A lysine is the most distinctive feature of this site: a long, positively charged side chain on a helix, with nonpolar residues along the same helix and a strand beside it. The target is a putative acyltransferase, and the sequence used may be only one domain of it. The binder is a nanobody of 115 residues, numbered sequentially along the chain. Every structure and every verdict on binding below was computed; nothing was measured.

Target sequence: MSKEIYIRQYLQEDFERLCQIHDPARQEELDLANLSEAFIPLSIAADREGLFDYQILVAEMERFVVGFVAFTDDELAWLYVDREYSRYGIGTALVNVVLKLIDTNDRLEAKKSRESDSFWL

Starting binder sequence: QVQLQESGGGLVQAGGSLRLSCAVSGIATNKLDTYWYRQAPGKQRELVAIIFSANFIFYADSAKGRFTISRDNTKNTVYLQMDNLKPEDTAVYYCNADYLEGSYWGQGTQVTVSS

Predicted complex (target, then binder):
């Protein structure tokens, strides 16, 4: 009935699809900012900017990867959605999962610190 | 008052399946972000899956391709369908939800996968 957004961790076989998502979206972004000459395809940018040093999530609809986000606890470094899928709220879904994961990690780390310094709750 | 109760655990042979249930009372489950965690003996509790109130779903690596989280609003229950079970899936499985300033946990259900 309704199409669901599934978010999962990146797999190596996703990379070619990530390039297909990133490159048109990044080019358009730079064109609109009058920075067209700054475009670098993801196949090059991934190494130069350390994409794989980040945590990476992908969004799927009907088993098709349609967006991705790369992040750390402090930074949302990459966020791209396939331009053909811009009206499904995929970017919002990716951000919401990242925020919840960061919040969950903070709560788990706080419990671990309290367990090492004090008794269980 | 919000209460969570897991059920559906048990002993199963490797390759088998189980469906865990997290029955929610005190609030409609579609207003909650609901989590499945598990904890194996001697290990730290780890996140398995999340189903958000806004119909987004997240799976941790350990769950990829084998586990499915879902929600049934008519039964006010969140499920974890576990397929192709392996001995390393042996753990106590917990459901958890945050509501307002509180964090609510079930008592856990034991899943044991024999080789």

The lysine is K100 of the target. Its helix also presents T92, A93, N96, V97, L101 and T104, and the neighboring strand presents I5, I6's place being taken by Y6, and I7. The starting binder had no reliable predicted placement on this surface. In each round, substitutions were made in the best design so far.

The first round combined D to N at position 33 in CDR1 with A to Q at 54 and F to E at 56, both in CDR2; the predicted direction for binding to the target was downward. The substitutions removed one negative charge, added another and lengthened a small side chain. Neither the parent nor the variant had a trustworthy pose, so no contact could explain the result, and the starting design was kept.

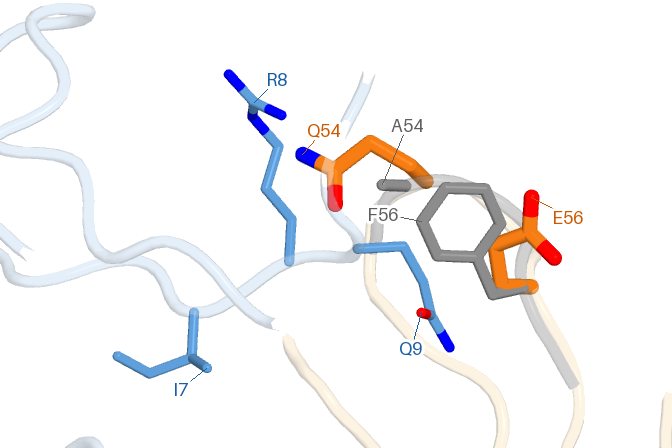
Close-up of F to E at position 56 and A to Q at position 54, with the old binder laid onto the new pose, old side chains in gray, new ones in orange and target residues I7, R8 and Q9 in blue. These views use one predicted model apiece and draw its polar contacts as dashes; some don't hold up in repeat predictions, and the text doesn't count them.

Computed against the best design so far, D to G at 33, I to L at 57 in CDR2 and N to K at 96 in CDR3 came out negative for binding. The second of these only reshaped a nonpolar side chain, whereas the third brought in a positive charge. Again neither design was placed reliably, which left the cause open. The three were dropped.

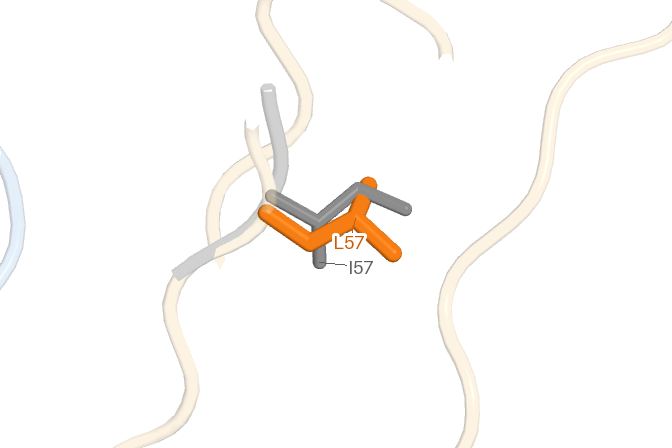
Close-up of I to L at position 57, with the old binder laid onto the new pose and no target residue near enough to be drawn.

Versus the best design so far, the variant with K to S at 31 in CDR1 and F to G at 52 and A to Q at 54 in CDR2 was predicted to bind far better. A charge and a large aromatic ring were gone, and a polar amide had appeared. None of the three new residues held a lasting contact with the target, so the contacts did not explain the gain, nor could it be assigned to one substitution. S31, G52 and Q54 were all carried forward.

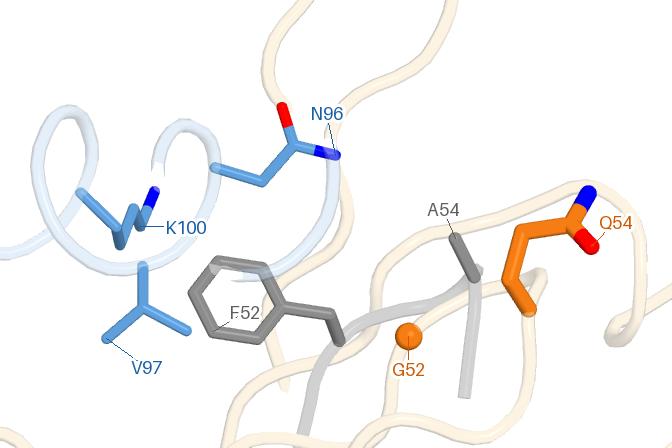
Close-up of F to G at position 52 and A to Q at position 54, with target residues N96, V97 and K100.

For D to N at 33 with F to L at 58 in CDR2, the interface was predicted as likely better than that of the best design so far. Residue 33 only grazed the target's N96 before and after. At 58, the phenylalanine had rested against the target's I7, V97 and L101; the leucine kept I7 and reached L108. The binder's Y37, in the framework, moved its hydrogen bond from T104 to D106 of the target. Leucine probably suited 58 because it is still nonpolar, though the two changes were not separated. N33 and L58 were both carried forward.

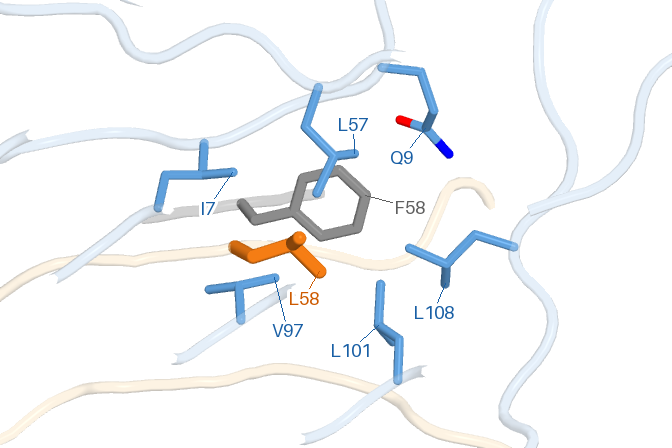
Close-up of F to L at position 58, with target residues I7, Q9, L57, V97, L101 and L108.

Our calculations indicated that N to T at 33, Y to E at 35 in CDR1 and S to Y at 103 in CDR3 together strongly disfavored complex formation with the target. Before the change, the ring of Y35 lay against the target's K100, and S103 touched the same lysine lightly. Afterward no dependable pose remained. An acid near a lysine might be expected to help, so charge alone did not account for the loss; the missing aromatic surface may have. The previous design stayed in place.

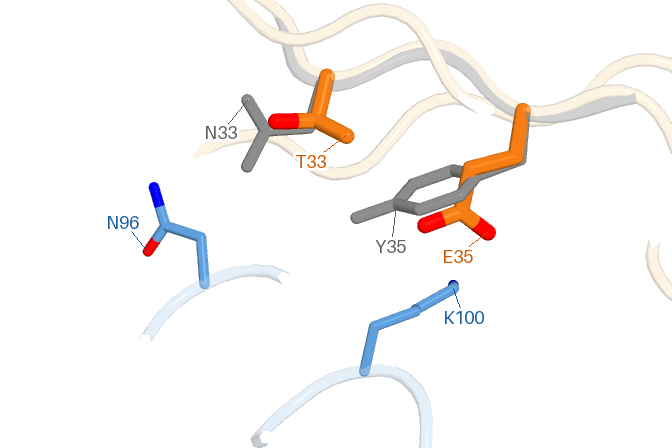
Close-up of Y to E at position 35 and N to T at position 33, with the variant laid onto the earlier design's pose and target residues N96 and K100.

Next came N to D at 33, L to F at 58 and L to G at 100 in CDR3, and the predicted call was reduced binding. The first two restored the starting residues. F58 recovered V97 and L101 of the target but gave up L108, and Y37 returned from D106 to T104. Residue 100 had no steady target contact in either form. The contacts were exchanged more than lost, so they gave no clear reason, and none of the three was kept.

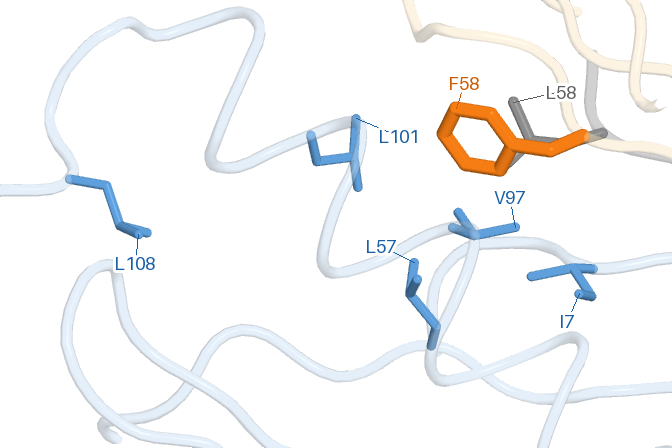
Close-up of L to F at position 58, with target residues I7, L57, V97, L101 and L108.

Q to T at 54, L to D at 58 and D to E at 98 in CDR3, and binding to the target: the predicted direction was steeply downward. Q54 had made slight contact with the target's Y88 and G89, L58 had covered I7 and L108, and D98 had formed a salt bridge with K100. No reliable pose survived. The likeliest problem was a charged side chain at 58, where the target offers nonpolar ones, but the trio was not tested apart. It was set aside.

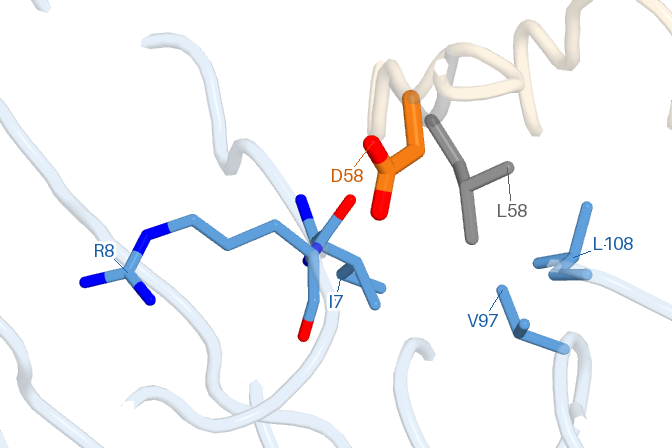
Close-up of L to D at position 58, with the variant laid onto the earlier design's pose and target residues I7, R8, V97 and L108.

Computed against the best design so far, Q to L at 54 with I to V at 57 was strongly negative for binding. I57 had lain against the target's E4 and Y6, while its backbone hydrogen-bonded to the backbones of I5 and I7. The variant had no dependable placement. Valine is also nonpolar but smaller, so it may have covered the strand less well; the change at 54 could equally have contributed. Q54 and I57 remained.

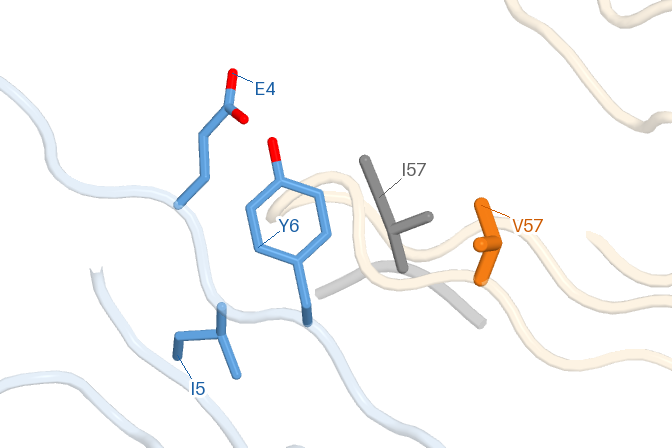
Close-up of I to V at position 57, with target residues E4, I5 and Y6.

Versus the best design so far, the variant with F to Y at 56, L to F at 58 and D to G at 98 was predicted to bind far worse. This time the pose held. Y56 covered the same target residues as F56 had: I5, I7, A93, N96 and V97. F58 kept I7 and gained V97. Glycine at 98, however, has no charge, and the salt bridge to the target's K100 disappeared, which was probably a major part of the loss. All three were discarded.

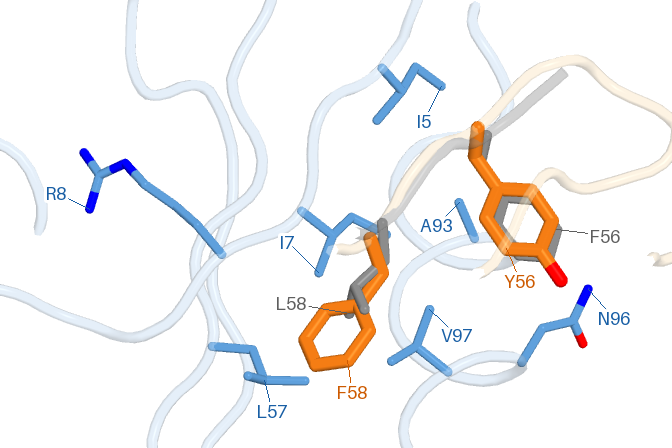
Close-up of F to Y at position 56 and L to F at position 58, with target residues I5, I7, R8, L57, A93, N96 and V97.

For N to Y at 33 with Y to W at 35, the interface was predicted as likely much worse than that of the best design so far. Both substitutions enlarged the side chain in CDR1. N33 had made only slight contact with the target's N96, and Y35 had rested on K100; neither contact could be traced in the variant, which lacked a reliable pose. Added bulk may have been poorly tolerated here. N33 and Y35 stayed.

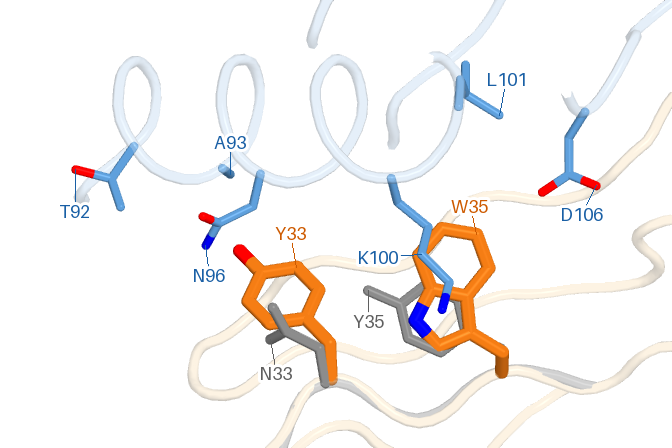
Close-up of Y to W at position 35 and N to Y at position 33, with the variant laid onto the earlier design's pose and target residues T92, A93, N96, K100, L101 and D106.

Our calculations indicated that L to Q at 58, N to Y at 96 and D to G at 98 together strongly disfavored complex formation with the target. The set replaced a nonpolar side chain facing I7 and L108, and two CDR3 residues that engaged K100: the binder's N96 by a hydrogen bond and D98 by a salt bridge. The pose was lost. Removing the charge at 98 was a plausible cause, but not an isolated one. The design was left unchanged.

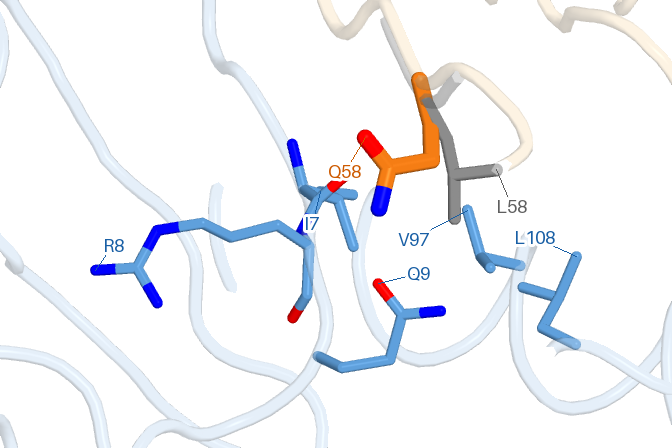
Close-up of L to Q at position 58, with the variant laid onto the earlier design's pose and target residues I7, R8, Q9, V97 and L108.

The next round examined Y to W at 35 with N to I at 55 in CDR2, and the predicted call was strongly reduced binding. Y35 had covered the target's K100, and N55 had lightly met E4 and I5. Neither interaction could be placed in the variant. Tryptophan is larger than tyrosine and lacks its hydroxyl, while isoleucine gave up the polarity of asparagine; either may have mattered. Both were rejected.

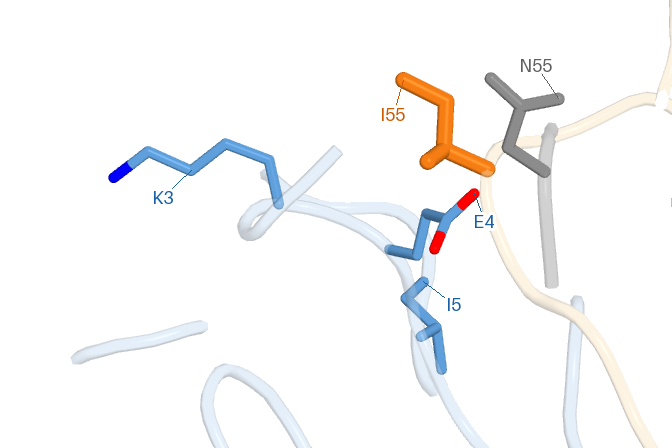
Close-up of N to I at position 55, with the variant laid onto the earlier design's pose and target residues K3, E4 and I5.

T to V at 29 in CDR1, N to D at 33 and Q to L at 54, and binding to the target: the predicted direction was downward. Residue 29 made no steady contact in either form, and residue 33 still only skimmed the target's N96. L54 left Y88 and G89 and settled against T92, while Y37 lost its contacts with D106. Leucine cannot replace glutamine's polar group, which may have contributed, but the three were not separated. None was adopted.

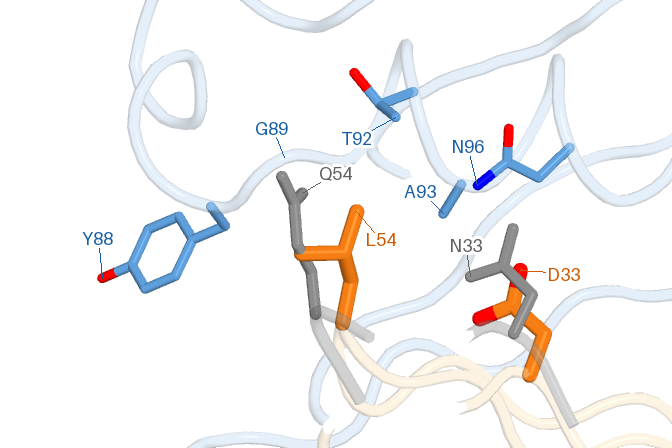
Close-up of Q to L at position 54 and N to D at position 33, with target residues Y88, G89, T92, A93 and N96.

Computed against the best design so far, I to P at 50 in CDR2, L to Y at 58 and S to T at 103 were strongly negative for binding. The binder shifted on the target. I50 had lain firmly against V97, but P50 made only slight contact with it. Y58 covered I7, V97 and L101, and the framework's L47 also reached L101. The weakened nonpolar contact at 50 probably outweighed those gains. The earlier residues were retained.

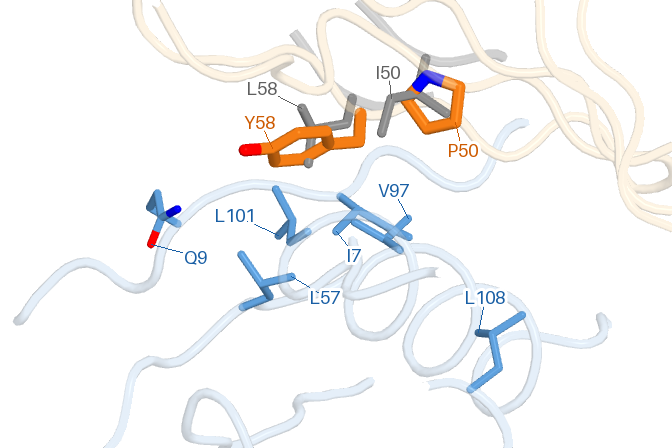
Close-up of L to Y at position 58 and I to P at position 50, with target residues I7, Q9, L57, V97, L101 and L108.

Versus the best design so far, the variant with N to D at 33, F to W at 56 and L to F at 58 was predicted to bind far worse. The pose shifted again. W56 kept I5, A93, N96 and V97 of the target but lost I7, and I50 moved from V97 to K100. F58 gained V97 and L101, and D98 gained a salt bridge with R107. The larger ring at 56 may have forced the shift, though several contacts improved and the size of the loss was not explained. The trio was not carried forward.

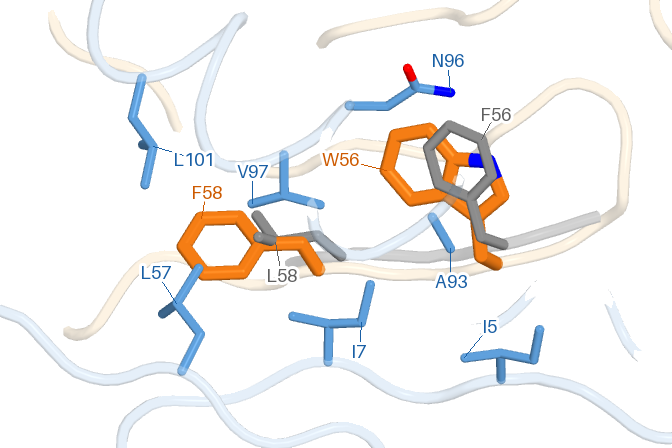
Close-up of F to W at position 56 and L to F at position 58, with target residues I5, I7, L57, A93, N96, V97 and L101.

For Y to E at 35, I to Y at 57 and L to V at 58, the interface was predicted as likely much worse than that of the best design so far. Y35 had lain on the target's K100, I57 had met E4 and Y6 and paired by backbone with I5 and I7, and L58 had covered I7 and L108. No trustworthy pose remained. Tyrosine is bulkier and more polar than isoleucine, a possible mismatch at 57, but the result belonged to all three. They were dropped.

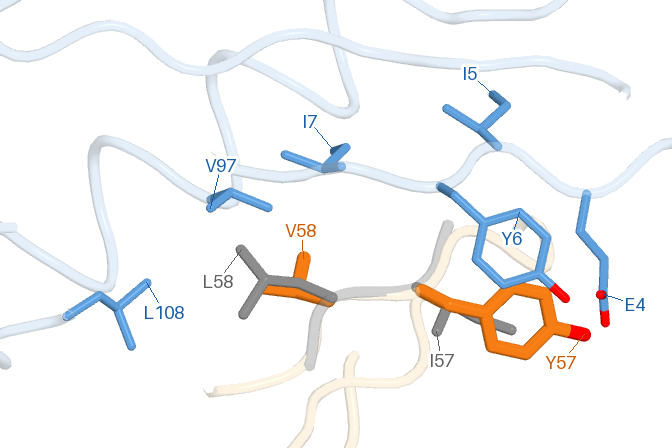
Close-up of I to Y at position 57 and L to V at position 58, with the variant laid onto the earlier design's pose and target residues E4, I5, Y6, I7, V97 and L108.

Our calculations indicated that F to E at 56, L to F at 58 and L to G at 100 together favored complex formation with the target. E56 kept I7 and A93 and hydrogen-bonded to the target's N96, while contact with I5 and V97 was lost. F58 covered I7, V97 and L101. I50 newly reached K100, and Q54 newly reached T92 and A93. Residue 100 still had no steady contact. The polar match between E56 and N96 may have helped, but the substitutions were not separated. E56, F58 and G100 were carried forward.

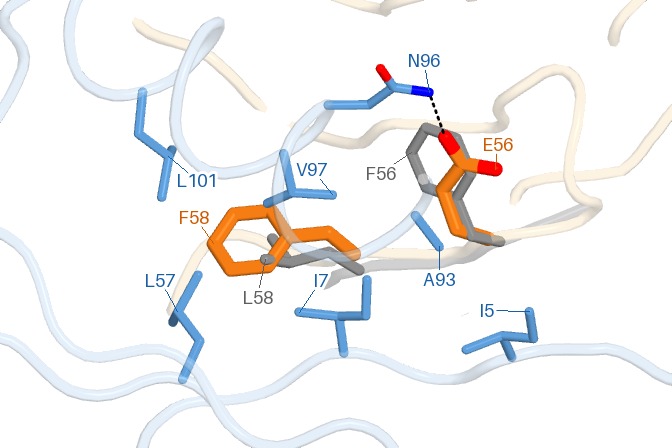
Close-up of F to E at position 56 and L to F at position 58, with target residues I5, I7, L57, A93, N96, V97 and L101.

That round produced the overall best design, predicted to bind far better than the start and with a confidently modelled interface.

Final binder sequence: QVQLQESGGGLVQAGGSLRLSCAVSGIATNSLNTYWYRQAPGKQRELVAIIGSQNEIFYADSAKGRFTISRDNTKNTVYLQMDNLKPEDTAVYYCNADYGEGSYWGQGTQVTVSS

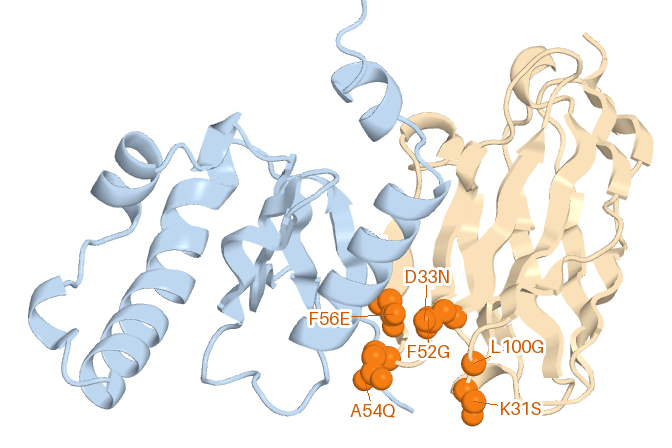
The whole final complex, with the target in pale blue, the binder in pale orange and the side chains that differ from the start as orange spheres.

For this target, the predictions favor three binder residues around K100: an aromatic Y35 lying on it, an acidic D98 paired with its charge, and a polar N96 hydrogen-bonded to it. Replacing Y35 with E or W, or D98 with G or E, always accompanied a large predicted loss, although other substitutions were present each time.

Beside the strand, they favor isoleucine at 57, where the side chain meets E4 and Y6 and the backbone pairs with I5 and I7. I50 should stay nonpolar, against V97 and K100, and proline there is best avoided. Position 58 wants a sizable nonpolar side chain for I7 and its neighbors. Both L and F served in improved designs, and which was preferred seemed to depend on the surroundings; D, Q, V and Y appeared only in variants predicted to be far worse.

At 56, glutamate was favored in the final setting, whereas Y and W accompanied large losses. Glutamate had also appeared in the unsuccessful first round, when no pose was reliable, so its benefit may depend on context. Glutamine at 54 and asparagine at 55 are sensible to keep, since their tested replacements fared worse in combination. The support for N33 is weaker, and the gains that came with S31, G52 and G100 cannot be traced to contacts. Above all, the predictions advise against disturbing the K100 contacts or placing charge at 58.